Reading a nanobody interface on CheZ, one substitution at a time

Target, the chemotaxis protein CheZ from Thioclava: MQQQARRVPLADLTARVGRELEALARMSISLQRALSASGIDSSLAPQIIRELQSIDRISQSLEDLGVFVSTLAEQISPDLACDADPIFASLRLQDLADALDPQHFTEIETRASEGDVSWL

Starting nanobody: QVQLQESGGGLVQAGGSLRLSCAASGRTLGIDLMGWFRQAPGTEREFVAAINRSDGSTYYADSVKGRFTISIDKAKNTVYLQMNSLKPEDTAVYYCAARSIFYYGRSTDYWGQGTQVTVSS

Predicted structure:
Amino acid sequence: MQQQARRVPLADLTARVGRELEALARMSISLQRALSASGIDSSLAPQIIRELQSIDRISQSLEDLGVFVSTLAEQISPDLACDADPIFASLRLQDLADALDPQHFTEIETRASEGDVSWL
Amino acid sequence: QVQLQESGGGLVQAGGSLRLSCAASGRTLGIDLMGWFRQAPGTEREFVAAINRSDGSTYYADSVKGRFTISIDKAKNTVYLQMNSLKPEDTAVYYCAARSIFYYGRSTDYWGQGTQVTVSS
Repeated sequence: MQQQARRVPLADLTARVGRELEALARMSISLQRALSASGIDSSLAPQIIRELQSIDRISQSLEDLGVFVSTLAEQISPDLACDADPIFASLRLQDLADALDPQHFTEIETRASEGDVSWL
Repeated sequence: QVQLQESGGGLVQAGGSLRLSCAASGRTLGIDLMGWFRQAPGTEREFVAAINRSDGSTYYADSVKGRFTISIDKAKNTVYLQMNSLKPEDTAVYYCAARSIFYYGRSTDYWGQGTQVTVSS
């Protein structure tokens, strides 16, 4: 059978998940603000508007889960590692998988320079 | 959440050497890159060197290749910039930087306060 090809530190992987959940919470808030500023919700059916108004609960849940996971990561031994291949193979969003992978630098660097001070 | 503390700047004659240090503290898990930028008066901040914390890959601006070496001590979360064969053109404030790269949202950069390097002729 295939040899284990790659191990990643579990604490680092876990912390990255927490960070992404917190970032997703902020993005959910930004979406809510953009919708309010556009005025487009005045043309939507009432039940659709009610669904959009639930974004606050989604944002709070993402923030709490992100903080929970980030805090959990601080309690994980830095010596613990996991098999990266089956974990990342289960993800459908390749760019997300790349961001969660502590060993994936080059492709993330291209996206990360967007709108920021240029590195390289 | 991440604090960067530089040290090692100063005055040196052209052709001399300096070694800069940058210690990272706080939530350092998930930092992808550490590196150095510099800014001379009246100019934009420019990239100098970077190191990938995972695999130790290094990157240099063309103007410093062969003269500067970046390295990292992972146990101390400290990055070093060895600067050899210094030129007056290297005179600048040197900033330590760290980057966390996210899929959701924008990347976050952390900066030190800077350390002055002055190269006299």

Every structure and binding effect described here is a computed prediction, not a laboratory measurement.

1. The first design changes three residues of the binder, L33G + N52E + A97V, and its predicted binding is weaker than the starting nanobody's. Counting straight along the chain shown, L33 sits in CDR1, N52 in CDR2 and A97 in CDR3. The modelling does not settle on a trustworthy placement for the binder before or after the change, so there are no dependable contacts to explain the result. Glycine removes a greasy side chain, glutamate adds a negative charge and valine adds a little bulk, but the three effects can't be separated. The starting nanobody remains the working design.

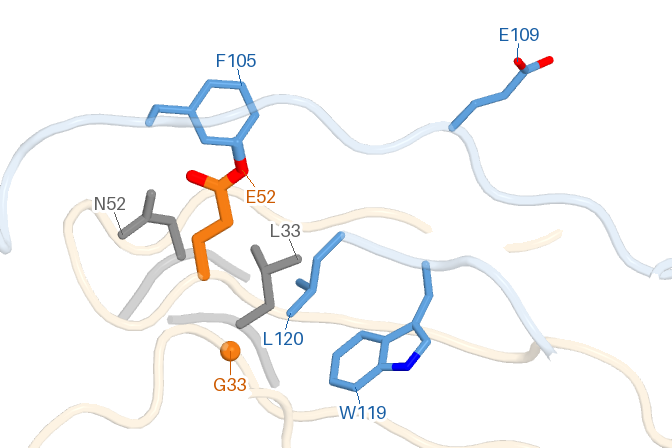
L33G and N52E in close-up, with the old side chains in gray, the new ones in orange and the target's F105, E109, W119 and L120 in blue. Throughout, dashed lines are the polar contacts of just the one model drawn; only those that persist from model to model count as bonds in the text.

2. G30L + S100D + D109S combines one substitution in CDR1 with two in CDR3, and it is predicted to bind more weakly. Leucine gives position 30 a greasy side chain where glycine had none, while the CDR3 changes add a negative charge at 100 and remove one at 109. Again, neither version has a placement reliable enough to say what these residues touch. The result counts against the trio, not against any one member, and none of the three is kept.

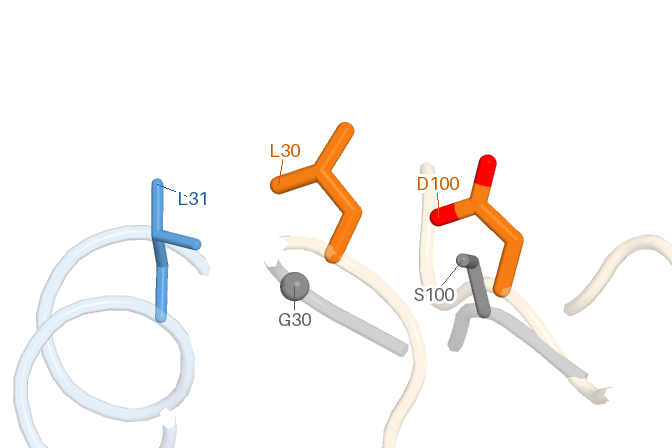
G30L and S100D in close-up, with the old binder laid onto the new pose and the target's L31 drawn.

3. A97P + S107V + D109R falls entirely within CDR3, and the predicted binding is weaker. Proline stiffens the backbone at 97, valine makes 107 greasier, and arginine turns the negative charge at 109 into a positive one. Any of these could matter, but without a dependable pose the cause stays open. The starting nanobody is still the one to build on.

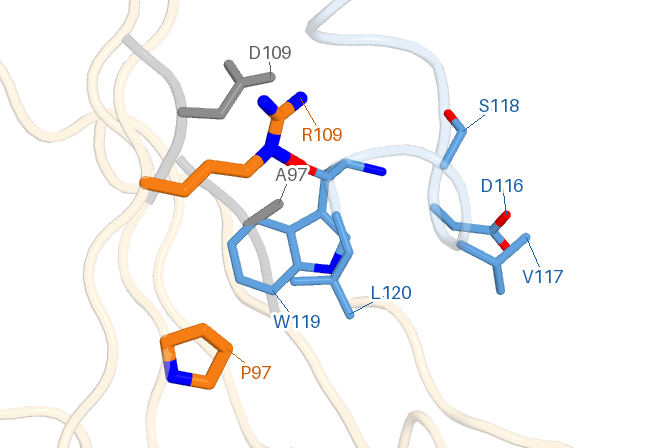
D109R and A97P in close-up, near the target's D116, V117, S118, W119 and L120.

4. D109L tests a single CDR3 position, and it too is predicted to bind more weakly. A charged aspartate becomes a greasy leucine of similar size. Because nothing else changes, the drop belongs to this substitution, at least in this starting background. How it arises is unclear, since the placement is uncertain on both sides of the comparison. Aspartate stays at 109.

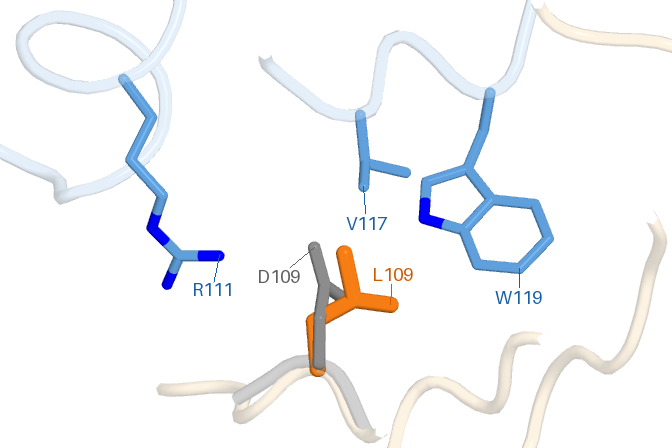
D109L in close-up, with the old binder laid onto the new pose and the target's R111, V117 and W119 drawn.

5. G30Y returns to CDR1 with one substitution, and its predicted binding is stronger. The model now places the binder with confidence. Y30 lies against the target's R19 and S70, its side chain hydrogen-bonds to E22 and S70, and its backbone hydrogen-bonds to R19. Glycine has no side chain to offer such contacts. A likely reason for the gain is that tyrosine brings both an aromatic ring and a polar hydroxyl to a mixed surface. Y30 is carried forward.

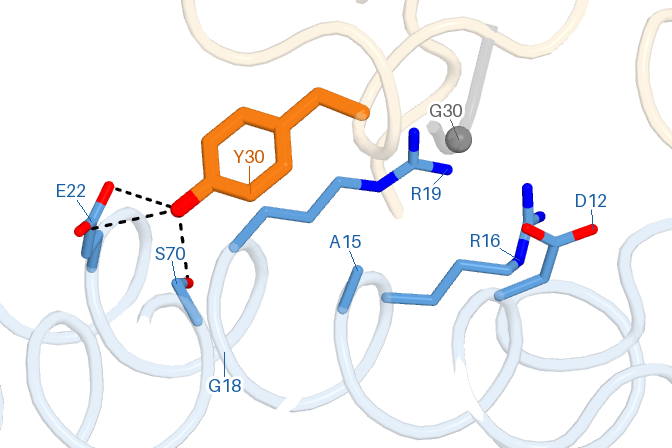
G30Y in close-up, among the target's D12, A15, R16, G18, R19, E22 and S70.

6. S57R + R99V pairs a CDR2 substitution with one in CDR3, and the design is predicted to bind more tightly. S57 had no lasting contact with the target; R57 rests against F105. At 99, valine keeps the contact with the target's W119 that arginine had made, but without the positive charge. Elsewhere, the binder's Y59 gains contact with E109 while L33 loses F105. The new arginine contact may help, though the pair was tested together and the credit can't be divided. Both substitutions join the working design.

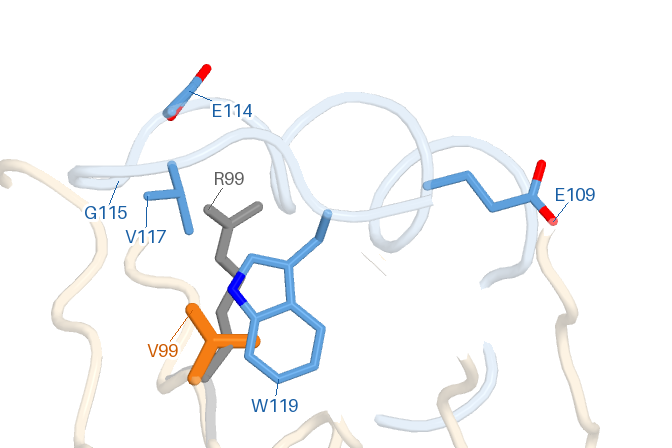
R99V in close-up, beside the target's E109, E114, G115, V117 and W119.

7. N52T + R53H alters two neighbors in CDR2, and predicted binding is far weaker. In the working design, the side chain of N52 hydrogen-bonds to the backbone of the target's P102, and R53 forms a salt bridge with D12. With threonine and histidine there, the model no longer finds a dependable placement. Histidine is a less reliable positive charge than arginine, so a weakened hold on D12 may contribute, but the share due to N52T is unknown. Neither change is kept.

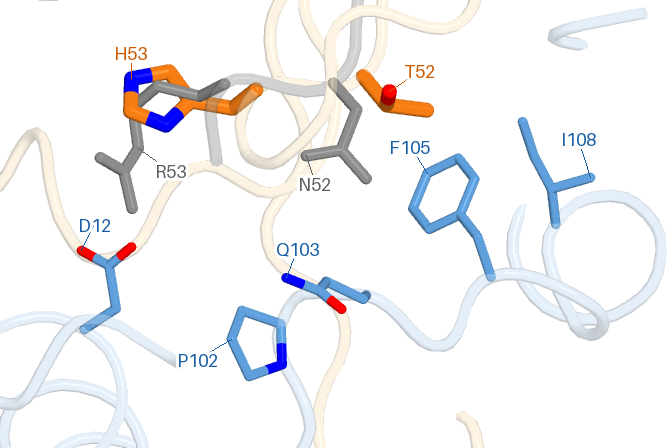
N52T and R53H in close-up, near the target's D12, P102, Q103, F105 and I108.

8. L29G + D55T + D109T touches all three CDRs, and the design is predicted to bind more weakly. L29 had nestled against the target's A11, A15 and A73; G29 keeps only a faint contact with A15. T55 still meets Q103, as D55 did. D109 had hydrogen-bonded to W119 and to the backbone of D116, despite sitting near D116's matching negative charge, whereas T109 rests on L120. The whole pose also shifts: R27 trades its salt bridge with E74 for one with E22, L33 and F47 gain contacts with E109 and V117, and A97 loses W119. Losing leucine's greasy bulk beside three alanines probably hurts, but the trio leaves that unproven. The working design is unchanged.

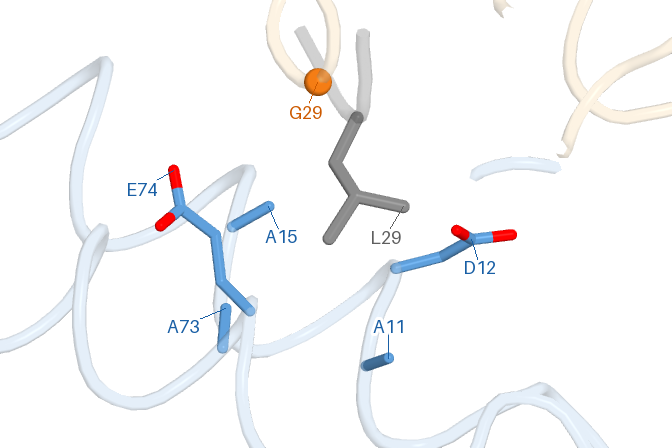
L29G in close-up, by the target's A11, D12, A15, A73 and E74.

9. Y30Q + G35S + A50S makes two changes in CDR1 and one in CDR2, and the predicted binding is far weaker. Q30 keeps the backbone hydrogen bond to R19 and a side-chain hydrogen bond to S70, but loses the one to E22 and the contact along S70. G35's slight touch on W119 disappears, and A50's firmer contact with W119 gives way to a faint one with A112. L33 and A97 lose W119 as well. R27 again switches from E74 to E22, while Y59 and I101 pick up A112 and E107. Less contact with the large, greasy W119 is a plausible cause, alongside the missing tyrosine ring. All three original residues stay.

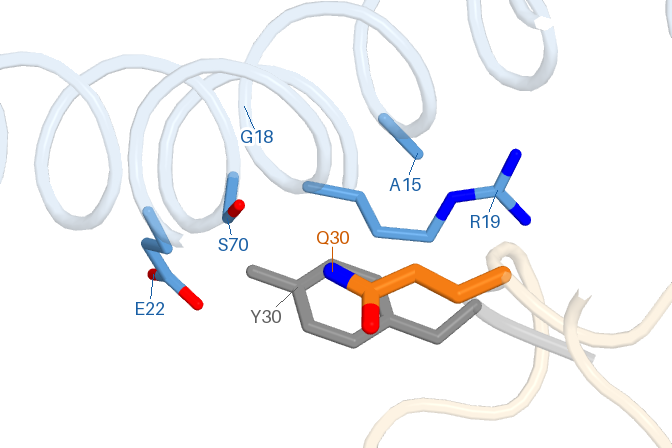
Y30Q in close-up, beside the target's A15, G18, R19, E22 and S70.

10. S100N is a lone CDR3 substitution, and its predicted binding is weaker. Serine grazes the target's R19, and the larger asparagine does the same. The one other recorded change is that the binder's Y103 loses its contact with A99. That loss might contribute, but the contacts offer no firm explanation. Serine remains at 100 for now.

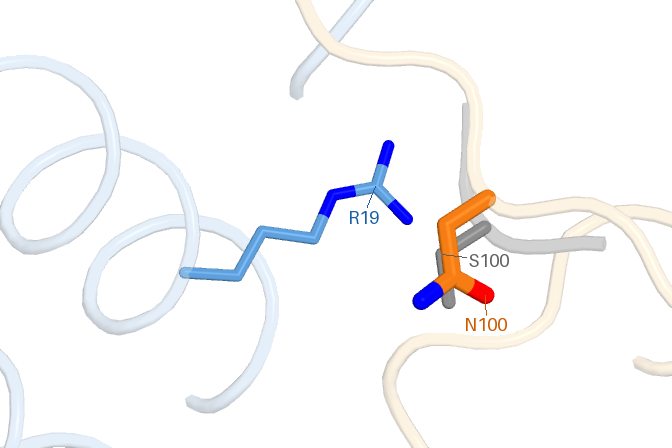
S100N in close-up, next to the target's R19.

11. D55T + S100N + F102Y spans CDR2 and CDR3, and the design is predicted to bind more tightly. T55 still lies against Q103, and N100 still only grazes R19. Y102 keeps F102's contacts with R19, E20 and A23, though the backbone hydrogen bond to R111 is gone. Around them, L33 and N52 gain contact with E109, and F47 gains V117. These extra contacts fit the improvement, but which substitution brings them about is unclear. S100N was predicted to weaken binding by itself, so its effect may depend on its companions. T55, N100 and Y102 all enter the working design.

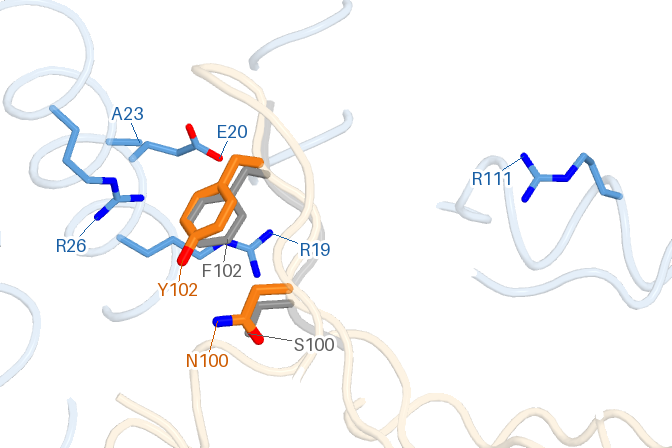
F102Y and S100N in close-up, near the target's R19, E20, A23, R26 and R111.

12. Y30T + N52M changes one residue in CDR1 and one in CDR2, and predicted binding is far weaker. Y30 had reached A15, R19, E22 and S70, with side-chain hydrogen bonds to the last two. T30 keeps A15, R19 and the backbone hydrogen bond to R19, but not E22 or S70. N52 had hydrogen-bonded to E109; M52 leans on Q103, F105 and I108 instead. The pose shifts too: R27 moves from E74 to E22, L33 loses E109 and F47 loses V117, while S54 gains a hydrogen bond to the backbone of P102. Swapping polar contacts for greasy ones at 52 may be costly, as may the smaller residue at 30. Tyrosine and asparagine stay.

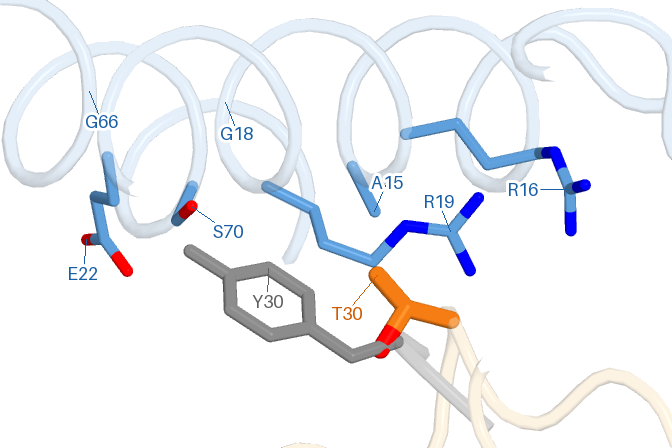
Y30T in close-up, among the target's A15, R16, G18, R19, E22, G66 and S70.

13. I101T isolates one CDR3 position, and the design is predicted to bind far more weakly. I101 lies against the target's T106 and I108, while its backbone hydrogen-bonds to R19. T101 keeps that backbone bond but touches F105 instead of the other two. R57 also loses a hydrogen bond to the backbone of H104. Threonine is smaller and more polar, so it probably suits this greasy spot less well. Isoleucine is retained.

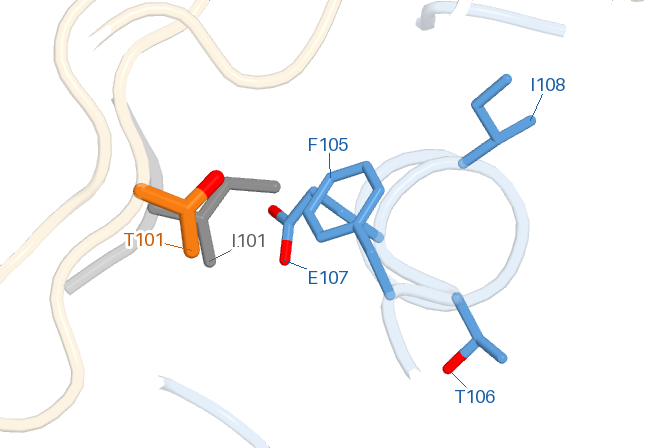
I101T in close-up, by the target's F105, T106, E107 and I108.

14. Y104G + S107T makes two CDR3 substitutions, and predicted binding is about the same. Y104 had lain along E20, A23, L24 and M27, with a backbone hydrogen bond to E20. G104 loses all of this, and position 107 has no lasting target contact with either residue. The contacts alone would suggest a loss, so they don't explain the result. Perhaps the tyrosine adds little here, although a hidden effect of S107T can't be excluded. With no gain, the working design stands.

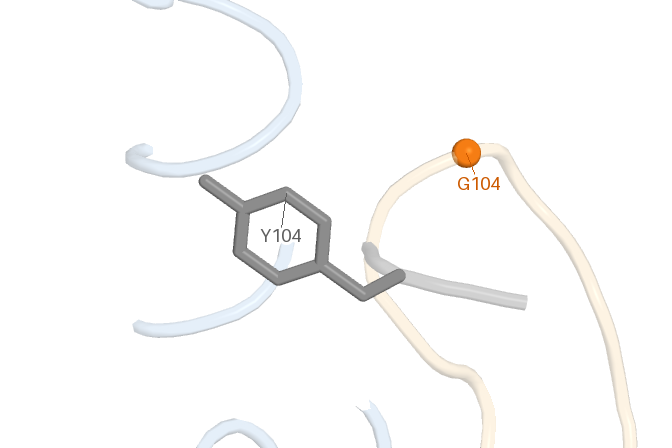
Y104G in close-up, with the old binder laid onto the new pose and no target residue near enough to be drawn.

15. D32L + A98T + I101L combines a CDR1 substitution with two in CDR3, and its predicted binding is far weaker. D32 had formed salt bridges with the target's R16 and R19, A98 had lightly met W119, and I101 had rested on T106 and I108. After the changes, the model gives no trustworthy placement. Leucine can't replace aspartate's negative charge beside two arginines, which is a likely part of the problem, but the other two changes could share the blame. None is adopted.

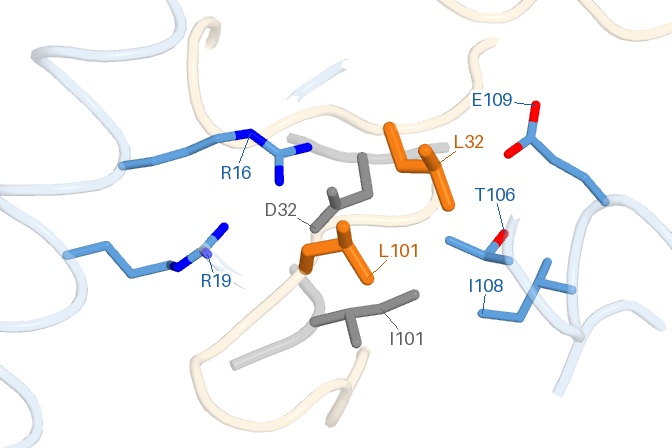
I101L and D32L in close-up, near the target's R16, R19, T106, I108 and E109.

16. L29G + N52I alters CDR1 and CDR2, and the design is predicted to bind far more weakly. The working design has L29 against A11, A15 and A73, and N52 hydrogen-bonded to E109. With glycine and isoleucine, a dependable pose is lost. One substitution removes greasy bulk and the other removes polarity, so either or both may be responsible. Leucine and asparagine remain.

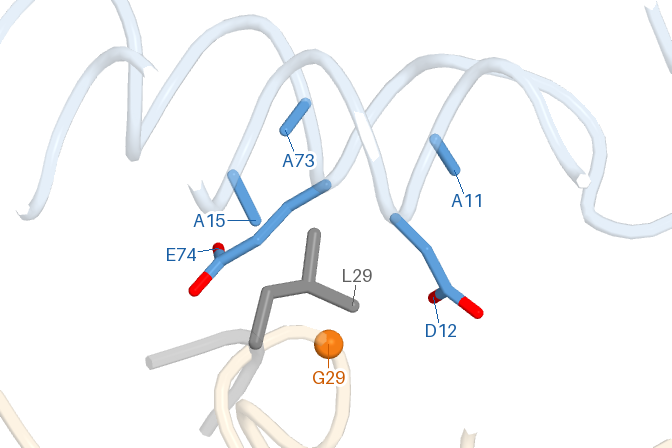
L29G in close-up, beside the target's A11, D12, A15, A73 and E74.

17. A97V + Y103H + Y104L places three substitutions in CDR3, and predicted binding is weaker. V97 meets L120 rather than A97's W119. H103 keeps the backbone hydrogen bond to E20 and the contacts with D95 and L96, and its side chain adds a hydrogen bond to E20. L104 retains only slight contact, with M27 and D95, and Y30 gains G18. The extra hydrogen bond evidently doesn't offset the rest, perhaps because W119 loses a partner. The working design is left as it was.

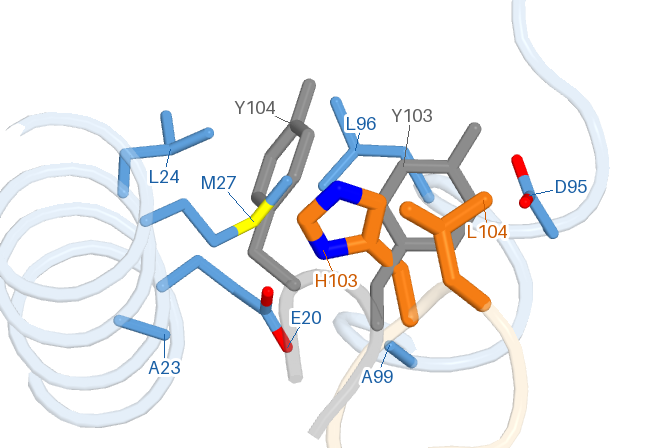
Y103H and Y104L in close-up, near the target's E20, A23, L24, M27, D95, L96 and A99.

The best design overall is therefore the one from the eleventh paragraph, carrying G30Y + D55T + S57R + R99V + S100N + F102Y. Its predicted binding is far stronger than the starting nanobody's, and its modelled interface is confident.

Final nanobody: QVQLQESGGGLVQAGGSLRLSCAASGRTLYIDLMGWFRQAPGTEREFVAAINRSTGRTYYADSVKGRFTISIDKAKNTVYLQMNSLKPEDTAVYYCAAVNIYYYGRSTDYWGQGTQVTVSS

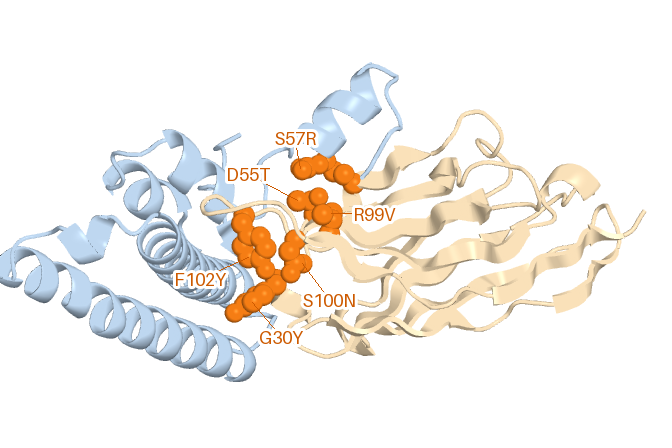
The whole final complex, with the target in pale blue, the binder in pale orange and the side chains that differ from the start as orange spheres.

What this target wants from a binder

The predictions favor a binder that matches charge with charge and covers the greasy patches between. In CDR1, tyrosine at 30 has the clearest support: introducing it alone strengthened predicted binding, and designs replacing it with glutamine or threonine, among other changes, fell far behind. Leucine at 29 suits the alanines A11, A15 and A73, and aspartate at 32 suits R16 and R19. Both look worth keeping, though they were only ever changed alongside other residues.

In CDR2, a polar asparagine at 52 and a positive arginine at 53 appear to suit E109 and D12. Arginine at 57 reaches F105 and E109, but it arrived together with R99V.

In CDR3, isoleucine at 101 is the best-supported residue, since threonine alone was predicted to be far worse. Small or greasy residues at 97 and 99 fit W119, while valine or proline at 97 appeared only in weaker combinations. Aspartate at 109 is also best left alone: every replacement tried was predicted to be worse, though only leucine was tested singly. Tyrosine at 104 looks dispensable, and asparagine at 100 seems to depend on its surroundings.

The predictions advise against removing greasy bulk at 29, losing the charges at 32 and 53, or putting polar residues against W119. They also show that a count of contacts can mislead, so single substitutions remain the surest way to learn what a position is worth.